The target is a DUF3168 domain-containing protein from the bacterial family Streptosporangiaceae. Its binding site combines a largely nonpolar helical surface, a loop rich in glycine and alanine, and a positively charged patch of arginines.

Target sequence: MSHIADADPIPAAIAHLSADPELTAKLGGPGRVGAAHRPPYPRLRVRPAVGGTEDLRTHRVGVPLRLEALDSLERPVGEERLKRIIHLALAVLAALPEIPLEPGEPIITEVTSSGGGPVPEADGRLRWIGNALIAAHPG

The binder was a nanobody, which began as: QLQLVESGGGLVQAGGSMRLSCAASGSSIVVWMGWHRQAPGKQRELVAAIHDGGTIYDDSVKGRFTISRDNTKNTVYLQMNSLKVEDTAVYYCARYDLVFGDIPIYWGQGTQVTVSS

Predicted starting complex, target first:
């Protein structure tokens, strides 16, 4: 039944971020959550970060996620909106332990977040960073 | 193959109403469905989108347009009231499916809506 490979919470995190109406509205429409850094902007990029944990005895994982609210070079939405996107995204992730799961999804036991703040890109546009650590185990 | 079939466009006088329909086929998991429009000389822009948990609207249509969905028919409707000449555009149905890493957008063929003064 349980395998540590079944503990991966990233697909569930992306699905819930993608489905949230308030976050989607602040992003300017659906289809703006994922791993990519490409139009349309603004966009929420979600990627695993280094420093995760795996306990093979209990099949528990701690998965660090880096969230980036990315802006357009041509028509930037600005720092305040990017910050709001990150705050909404972190709120969605923080609610994951309370959400009923689909069959085969991991059990998310805890989500903690830490601040990142604005970071410039090489071309001068800003991104806003958030960080989350998701604790999970197989369902 | 995913198909989106739009209907309901045409000519209407300013202040009038019109309802667009979009039927989707295929078995993909659907996160969002919605409508975009493209006026002459402008870029395609979001009008409204719907998901089981809520709706979003462009500010220019709030209070005038209503998006709704019939999940048993996998069909999305856009009720457009108090139409203005500036609503004249080709309206495209859009479907957003969950794909690893990103949610792609699938487009219908478009239906012309023309609002006369």
């Amino acid at each position: 039944m349980s395998h540590i490979a079944d503990a991966d919470p990233i697909p569930a995190a992306i699905a819930h971020l993608s489905a949230d109406p308030e976050l989607t509205a602040k992003l300017g429409g659906p289809g703006r959550v994922g791993a990519a850094h490409r139009p349309p902007y603004p966009r929420l990029r979600v990627r695993p970060a280094v420093g995760g944990t795996e306990d093979l005895r209990t099949h528990r994982v701690g998965v660090p996620l880096r969230l980036e609210a990315l802006d357009s070079l041509e028509r930037p939405v600005g720092e305040e909106r990017l910050k709001r996107i990150i705050h909404l995204a972190l709120a969605v992730l923080a609610a994951l332990p309370e959400i009923p799961l689909e069959p085969g999804e991991p059990i998310i036991t805890e989500v903690t977040s830490s601040g990142g703040g604005p970071v410039p890109e090489a071309d001068g546009r800003l991104r806003w960073i958030g960080n989350a650590l998701i604790a999970a185990h197989p369902g | 193959q995913l198909q989106l079939v739009e209907s309901g466009g045409g000519l209407v006088q300013a202040g009038g109403s019109m309802r667009l329909s979009c039927a989707a086929s295929g078995s993909s998991i659907v996160v969002w469905m919605g409508w975009h429009r493209q006026a002459p000389g402008k870029q395609r822009e979001l009008v409204a989108a719907i998901h089981d948990g809520g709706t979003i609207y462009d500010d220019s249509v709030k209070g005038r347009f209503t998006i709704s969905r019939d999940n048993t028919k996998n069909t999305v409707y856009l009720q457009m009231n108090s139409l203005k000449v500036e609503d004249t555009a080709v309206y495209y149905c859009a479907r957003y499916d969950l794909v690893f890493g990103d949610i792609p957008i699938y487009w219908g063929q478009g239906t012309q809506v023309t609002v006369s003064s």

All structures and binding effects described here were predicted by computation, and none was measured. Residues are numbered sequentially along each chain, not by an antibody scheme.

In the starting model, all three of the nanobody's binding loops met the target. CDR1 and CDR2 lay against the target's stretch from Ser18 to Pro30, while CDR3 reached its Pro30, Gly31, Ala35, Arg38 and Arg43.

## Trial 1: Position 32

Replacing tryptophan 32 with valine in CDR1 made the design rank worse than the start. The tryptophan had rested on the target's Pro21, Thr24 and Pro30 and hydrogen-bonded to the backbone of its Ser18. With valine, the nanobody could not be placed reliably. Valine is much smaller and has no side-chain hydrogen-bond donor, so it probably could do neither job. The starting design was kept.

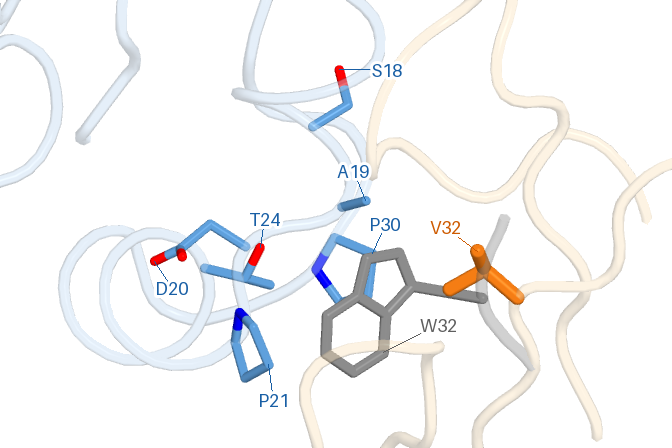
Tryptophan 32 to valine, laid onto the earlier pose, with the old side chain gray, the new one orange, and target residues including Ser18, Pro21, Thr24 and Pro30 blue. The close-ups each come from a single predicted structure, whose polar contacts are dashed; the description keeps to bonds found in a majority of the models.

## Trial 2: Positions 56, 101 and 102

Three replacements came together: isoleucine 56 to tyrosine in CDR2, and glycine 101 to tyrosine and aspartate 102 to glutamate in CDR3. Predicted affinity rose.

Where Ile56 had touched the target's Thr24 and Ala25, Tyr56 lay against Ala25, Gly28 and Gly29 and hydrogen-bonded to the Gly28 backbone. Tyr101 kept the glycine's backbone hydrogen bond with the target's Ala35, while its side chain covered the target's nonpolar Ile10, Pro11 and Ile14 and hydrogen-bonded to Asp8. Glu102 preserved the salt bridges to the target's Arg38 and Arg43, and added packing on Gly34 and Ala35 and hydrogen bonds to the backbone of Ala35 and Ala36.

Elsewhere, the binder's Leu98 and Ile103 gained contact with the target's Pro11 and Ile14 respectively, and its Trp32 lost touch with Pro21. No single replacement can take the credit, and all three were carried forward.

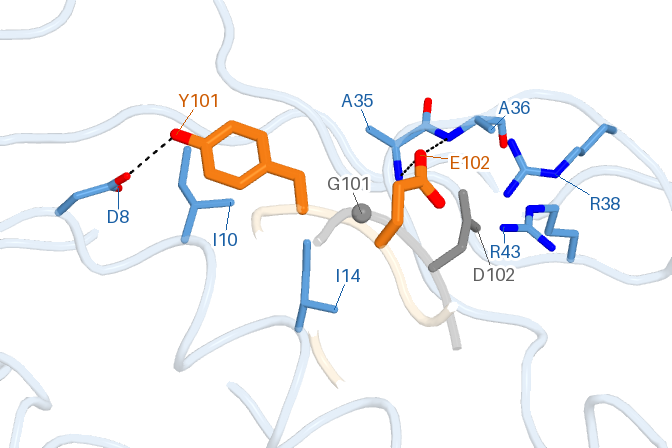
Aspartate 102 to glutamate and glycine 101 to tyrosine, with target residues including Asp8, Ile14, Ala35, Arg38 and Arg43.

## Trial 3: Position 96

Changing tyrosine 96 to glutamate in CDR3 left the variant far behind the best design so far in the prediction. The tyrosine had lain on the target's Pro30 and Gly31, and without it no dependable binding arrangement emerged. Proline and glycine offer a good surface for an aromatic ring but no charge to pair with a carboxylate, which may explain the loss. Tyr96 stayed.

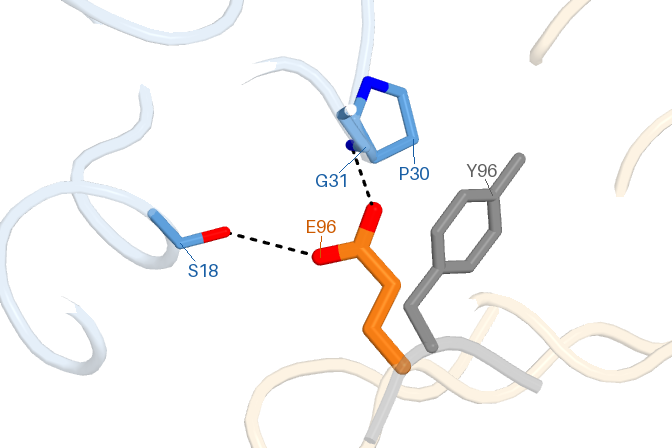
Tyrosine 96 to glutamate, with the target's Ser18, Pro30 and Gly31.

## Trial 4: Positions 96, 98 and 101

Tyrosine 96 to arginine, leucine 98 to tyrosine and tyrosine 101 to phenylalanine, all in CDR3, together ranked far worse and were dropped. The set took the ring away from the target's Pro30, enlarged a residue that had sat against its Pro11 and Ile14, and removed the hydroxyl that could bond to its Asp8. The resulting complex was too uncertain to interpret, so the damage cannot be divided among them.

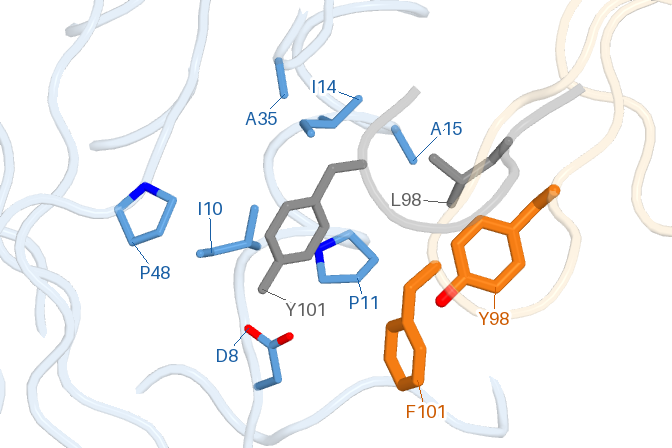
Tyrosine 101 to phenylalanine and leucine 98 to tyrosine, laid onto the earlier pose, with target residues including Asp8, Pro11 and Ile14.

## Trial 5: Position 32

With tryptophan 32 changed to methionine, predicted affinity fell steeply. Trp32 had been packing against the target's Thr24 and Pro30 and bonding to its Ser18 backbone, whereas the variant found no convincing position. Methionine is fairly large and hydrophobic, so this result and the valine one suggest that nonpolar character alone was insufficient. The flat indole ring, its hydrogen bond or both probably mattered, and Trp32 was retained.

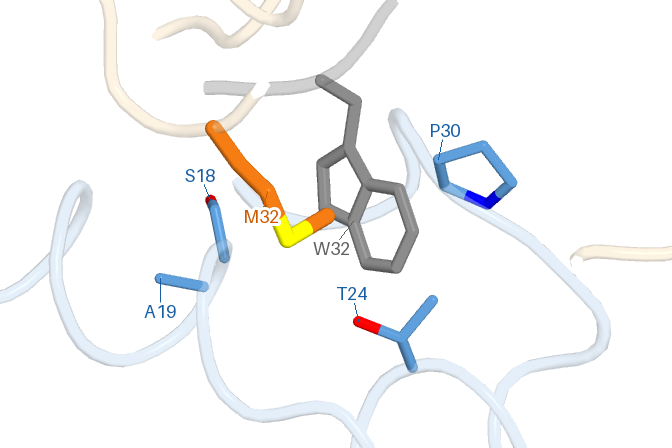
Tryptophan 32 to methionine, with the target's Ser18, Ala19, Thr24 and Pro30.

## Trial 6: Position 96

Tyrosine 96 to threonine was computed to be strongly unfavorable and was discarded. The model no longer settled on a trustworthy pose. Threonine keeps a hydroxyl group, but its short, branched side chain probably could not cover the target's Pro30 and Gly31 as the ring had.

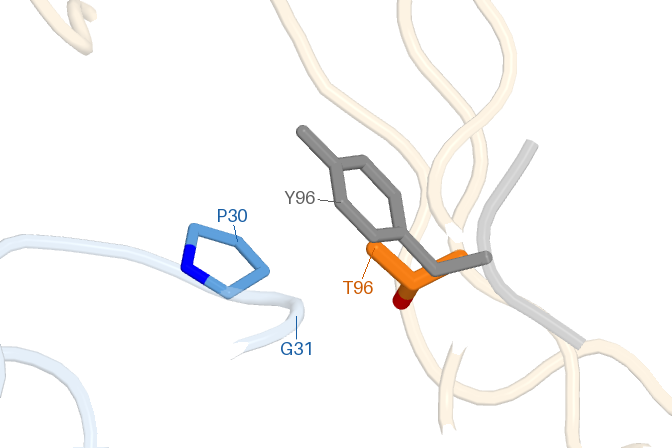
Tyrosine 96 to threonine, with the target's Pro30 and Gly31.

## Trial 7: Positions 100, 101 and 102

In CDR3, phenylalanine 100 went to isoleucine, tyrosine 101 to phenylalanine and glutamate 102 to arginine. The modelled interface deteriorated sharply, and none of these was kept.

Phe100 had only grazed the target's Pro11, but Tyr101 had bonded to its Asp8, and Glu102 had paired with its Arg38 and Arg43. Putting a positive charge beside those arginines is a plausible cause of the loss. However, the variant's placement was unreliable, and the charge reversal was not tested alone.

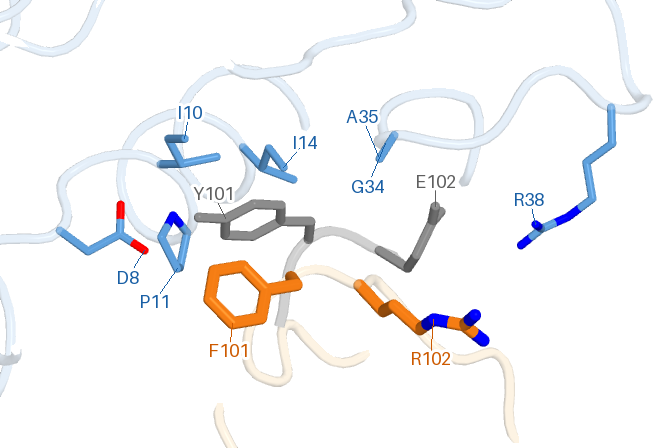
Tyrosine 101 to phenylalanine and glutamate 102 to arginine, laid onto the earlier pose, with target residues including Asp8, Ala35 and Arg38.

## Trial 8: Position 31

Valine 31 to isoleucine in CDR1 came out ahead in the prediction. Valine had touched the target's Ser18 and Ala19, and isoleucine held on to both while also reaching Ala15. Alanines leave a shallow nonpolar face on a helix, and the extra carbon appears to have covered more of it. Ile31 joined the best design so far.

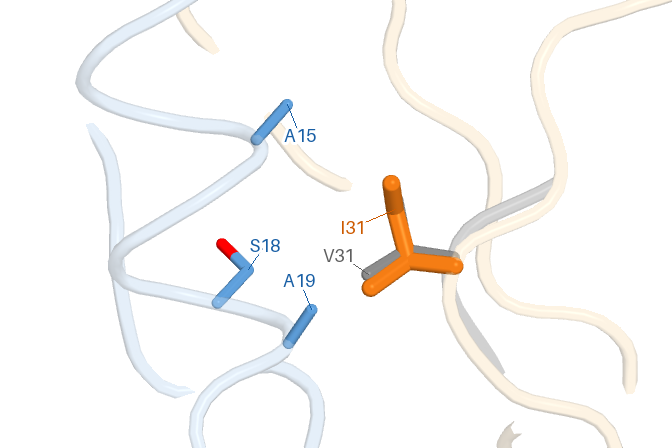
Valine 31 to isoleucine, with the target's Ala15, Ser18 and Ala19.

## Trial 9: Position 101

When tyrosine 101 was changed to serine, the design ranked far worse. Serine only brushed the target's Ile10, Pro11 and Ile14, and the hydrogen bonds with Asp8 and Ala35 were gone. The binder's neighboring Glu102 also lost its salt bridges to Arg38 and Arg43. In this version of CDR3, the ring may have steadied the loop as well as covering the nonpolar patch. Tyr101 remained.

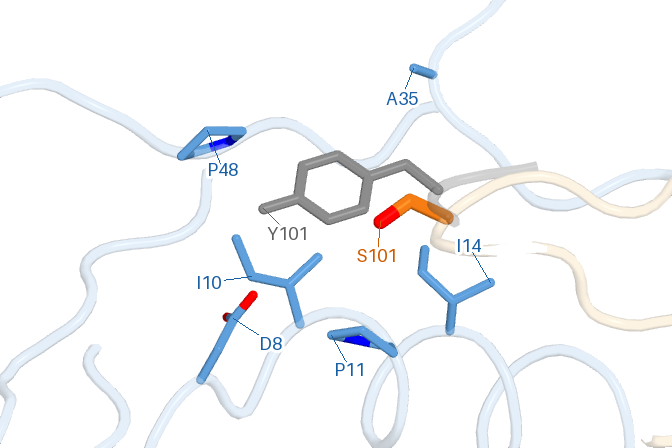
Tyrosine 101 to serine, with target residues including Asp8, Ile10, Pro11 and Ile14.

## Trial 10: Position 56

Tyrosine 56 to asparagine in CDR2 brought a large fall in predicted affinity. The tyrosine had spread over the target's Ala25, Gly28 and Gly29 and bonded to the Gly28 backbone, while the variant gave no credible complex. Asparagine can form hydrogen bonds, but it was probably too small and polar to replace that packing. It was not adopted.

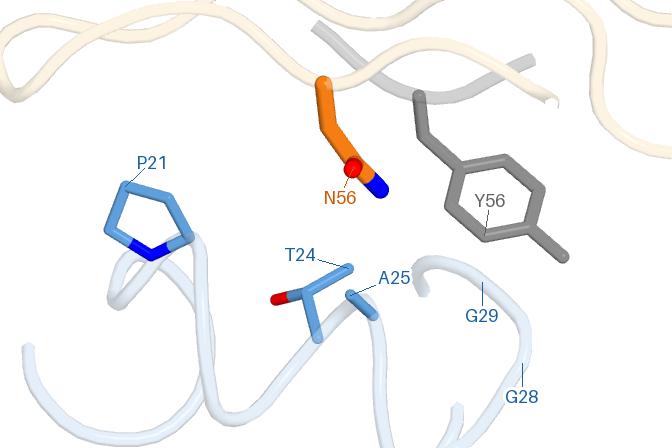
Tyrosine 56 to asparagine, with target residues including Ala25, Gly28 and Gly29.

## Trial 11: Position 104

After proline 104 in CDR3 was changed to glutamate, the modelled interface improved. Proline had made no lasting contact, whereas glutamate formed a salt bridge with the target's Arg38. The binder's Ile103 also gained a backbone hydrogen bond to that arginine, and its Glu102 came to rest on the target's Ala36. The complementary charge probably helped, and removing proline's backbone constraint may have let the loop adjust. Glu104 was carried forward.

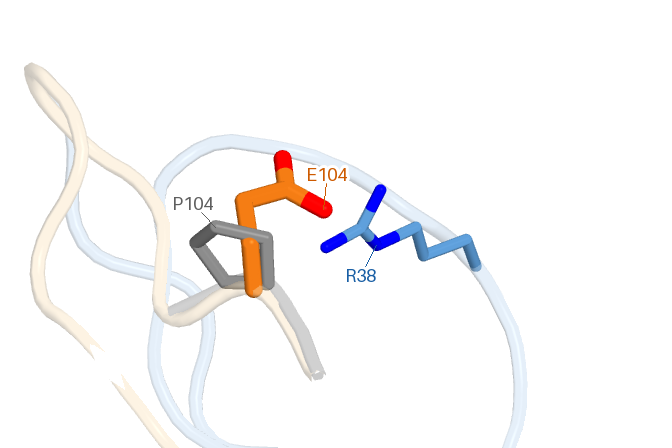
Proline 104 to glutamate, with the target's Arg38.

## Trial 12: Position 100

Phenylalanine 100 to glycine left predicted affinity about level. Both residues merely skimmed the target's Pro11, so the ring seems to have contributed little. A large side chain in a binding loop is not necessarily an important one. The best design so far kept Phe100.

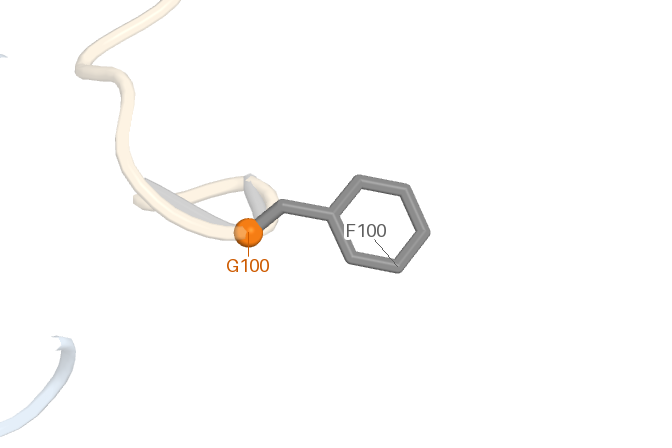
Phenylalanine 100 to glycine, with no target residue near enough to be drawn.

## Trial 13: Position 51

Histidine 51 to glycine in CDR2 was computed to be favorable. The histidine had packed against the target's Ala19 and hydrogen-bonded to its backbone, while glycine made no persistent contact. Meanwhile, the binder's Trp32 regained its contact with the target's Pro21. Removing the histidine may have given the tryptophan room to settle, although the contacts do not fully explain the gain. Gly51 was kept.

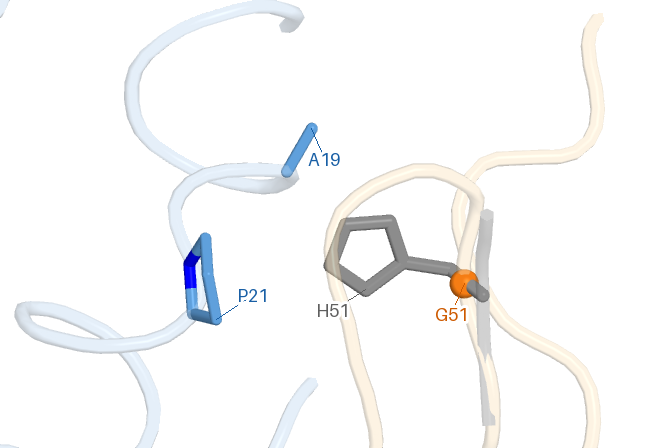
Histidine 51 to glycine, with the target's Ala19 and Pro21.

## Trial 14: Position 56

The variant with tyrosine 56 changed to leucine ranked about the same as the best design so far. Leucine gave up the target's Gly28 and Gly29, including the hydrogen bond, and sat on Thr24 and Ala25. The binder's Trp32 also picked up contact with the target's Ala19. Set beside the asparagine result, this suggests that nonpolar bulk mattered more here than hydrogen bonding. Tyr56 stayed in place.

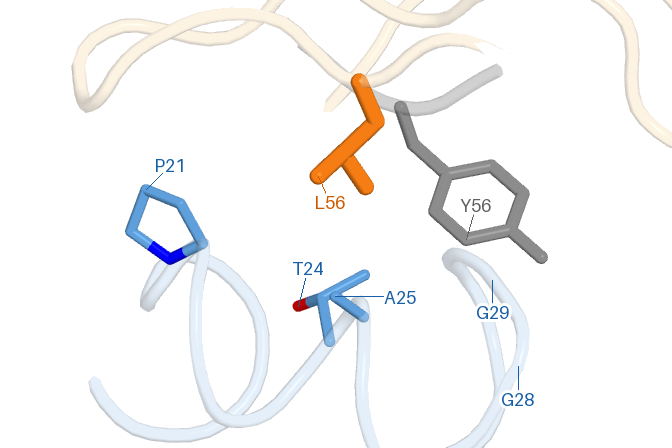
Tyrosine 56 to leucine, with target residues including Thr24, Ala25, Gly28 and Gly29.

## Trial 15: Positions 31, 54 and 96

Isoleucine 31 to leucine, glycine 54 to phenylalanine and tyrosine 96 to phenylalanine, one in each binding loop, came out far behind in the prediction.

Leu31 kept contact with the target's Ala15 but lost Ser18 and Ala19. Phe54 packed against the target's Pro21, which glycine had scarcely reached, and Phe96 still covered Pro30 and Gly31. Elsewhere, the binder's Trp32 lost Pro21, and its Glu102 traded packing on Ala35 for packing on Arg38. A poorer fit at 31, competition for Pro21 or the missing hydroxyl at 96 could each have contributed. All three replacements were set aside.

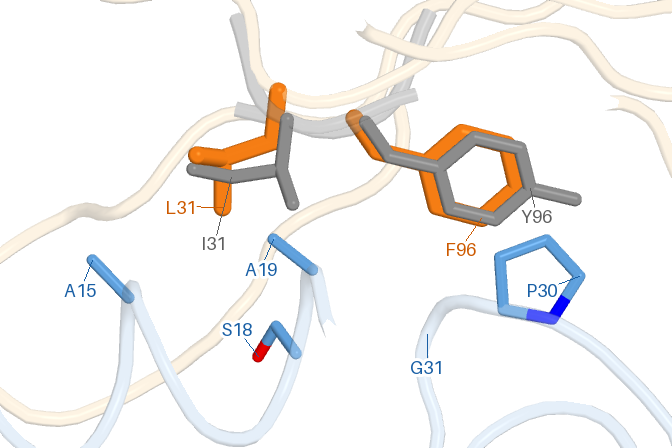
Isoleucine 31 to leucine and tyrosine 96 to phenylalanine, with the target's Ala15, Ser18, Ala19, Pro30 and Gly31.

## Trial 16: Position 96

Tyrosine 96 to arginine, this time alone, ranked far worse. As with glutamate and threonine, the nanobody had no well-defined position on the target. Negative, positive and small polar side chains had now all fared badly, which points to a need for a ring over the target's Pro30 and Gly31. Tyr96 was retained.

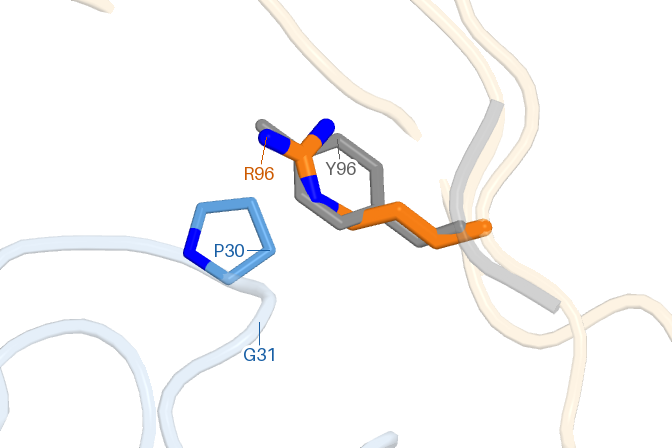
Tyrosine 96 to arginine, with the target's Pro30 and Gly31.

## Trial 17: Position 53

Changing glycine 53 to histidine in CDR2 made little difference to predicted affinity. Histidine rested on the target's Pro21, which glycine had hardly touched. That added packing may have been too peripheral to matter, and Gly53 stayed.

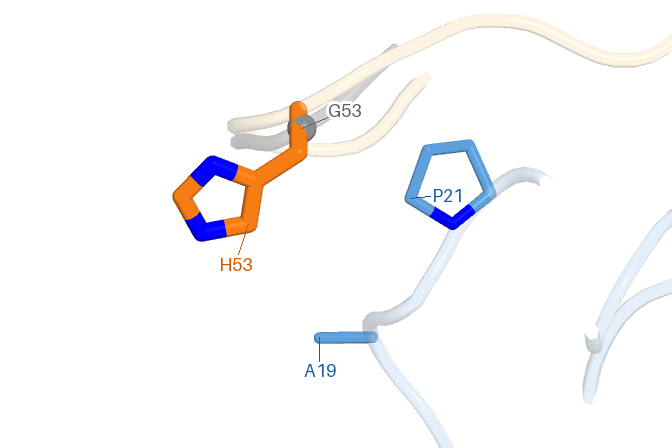
Glycine 53 to histidine, with the target's Ala19 and Pro21.

## The resulting design

The best design overall came from trial 13 and ranked far better than the start. It differed by Ile31, Gly51, Tyr56, Tyr101, Glu102 and Glu104, and its interface was predicted with confidence.

Final sequence: QLQLVESGGGLVQAGGSMRLSCAASGSSIVIWMGWHRQAPGKQRELVAAIGDGGTYYDDSVKGRFTISRDNTKNTVYLQMNSLKVEDTAVYYCARYDLVFYEIEIYWGQGTQVTVSS

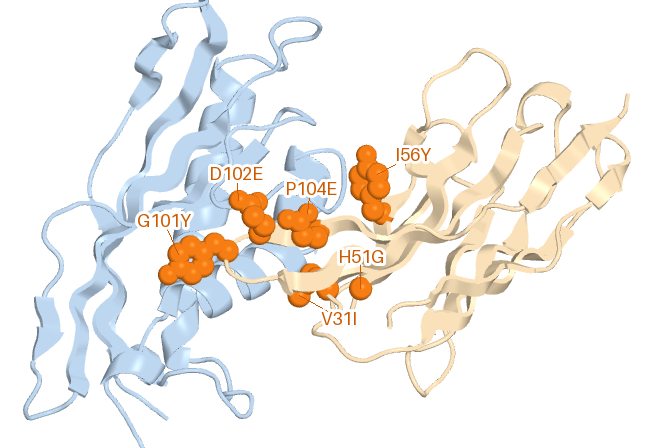
The whole final complex, with the target pale blue, the binder pale orange, and side chains that differ from the start as orange spheres.

Against this target, the predictions favor a binder anchored by aromatic side chains. Trp32 covers the target's Pro21, Thr24 and Pro30, Tyr96 lies over Pro30 and Gly31, and Tyr101 spans Ile10, Pro11 and Ile14 while bonding to Asp8. Around these anchors, they favor isoleucine at binder position 31 against the alanine-rich helix, a bulky residue such as tyrosine or leucine at 56, and glycine over histidine at 51. Acidic residues at 102 and 104 complement the target's arginine patch, whereas positions 53 and 100 tolerated the single replacements tried.

The predictions argue against exchanging the aromatic anchors for smaller or charged side chains, and against a small polar residue at 56. Less directly, they also count against a positive charge facing the target's Arg38 and Arg43.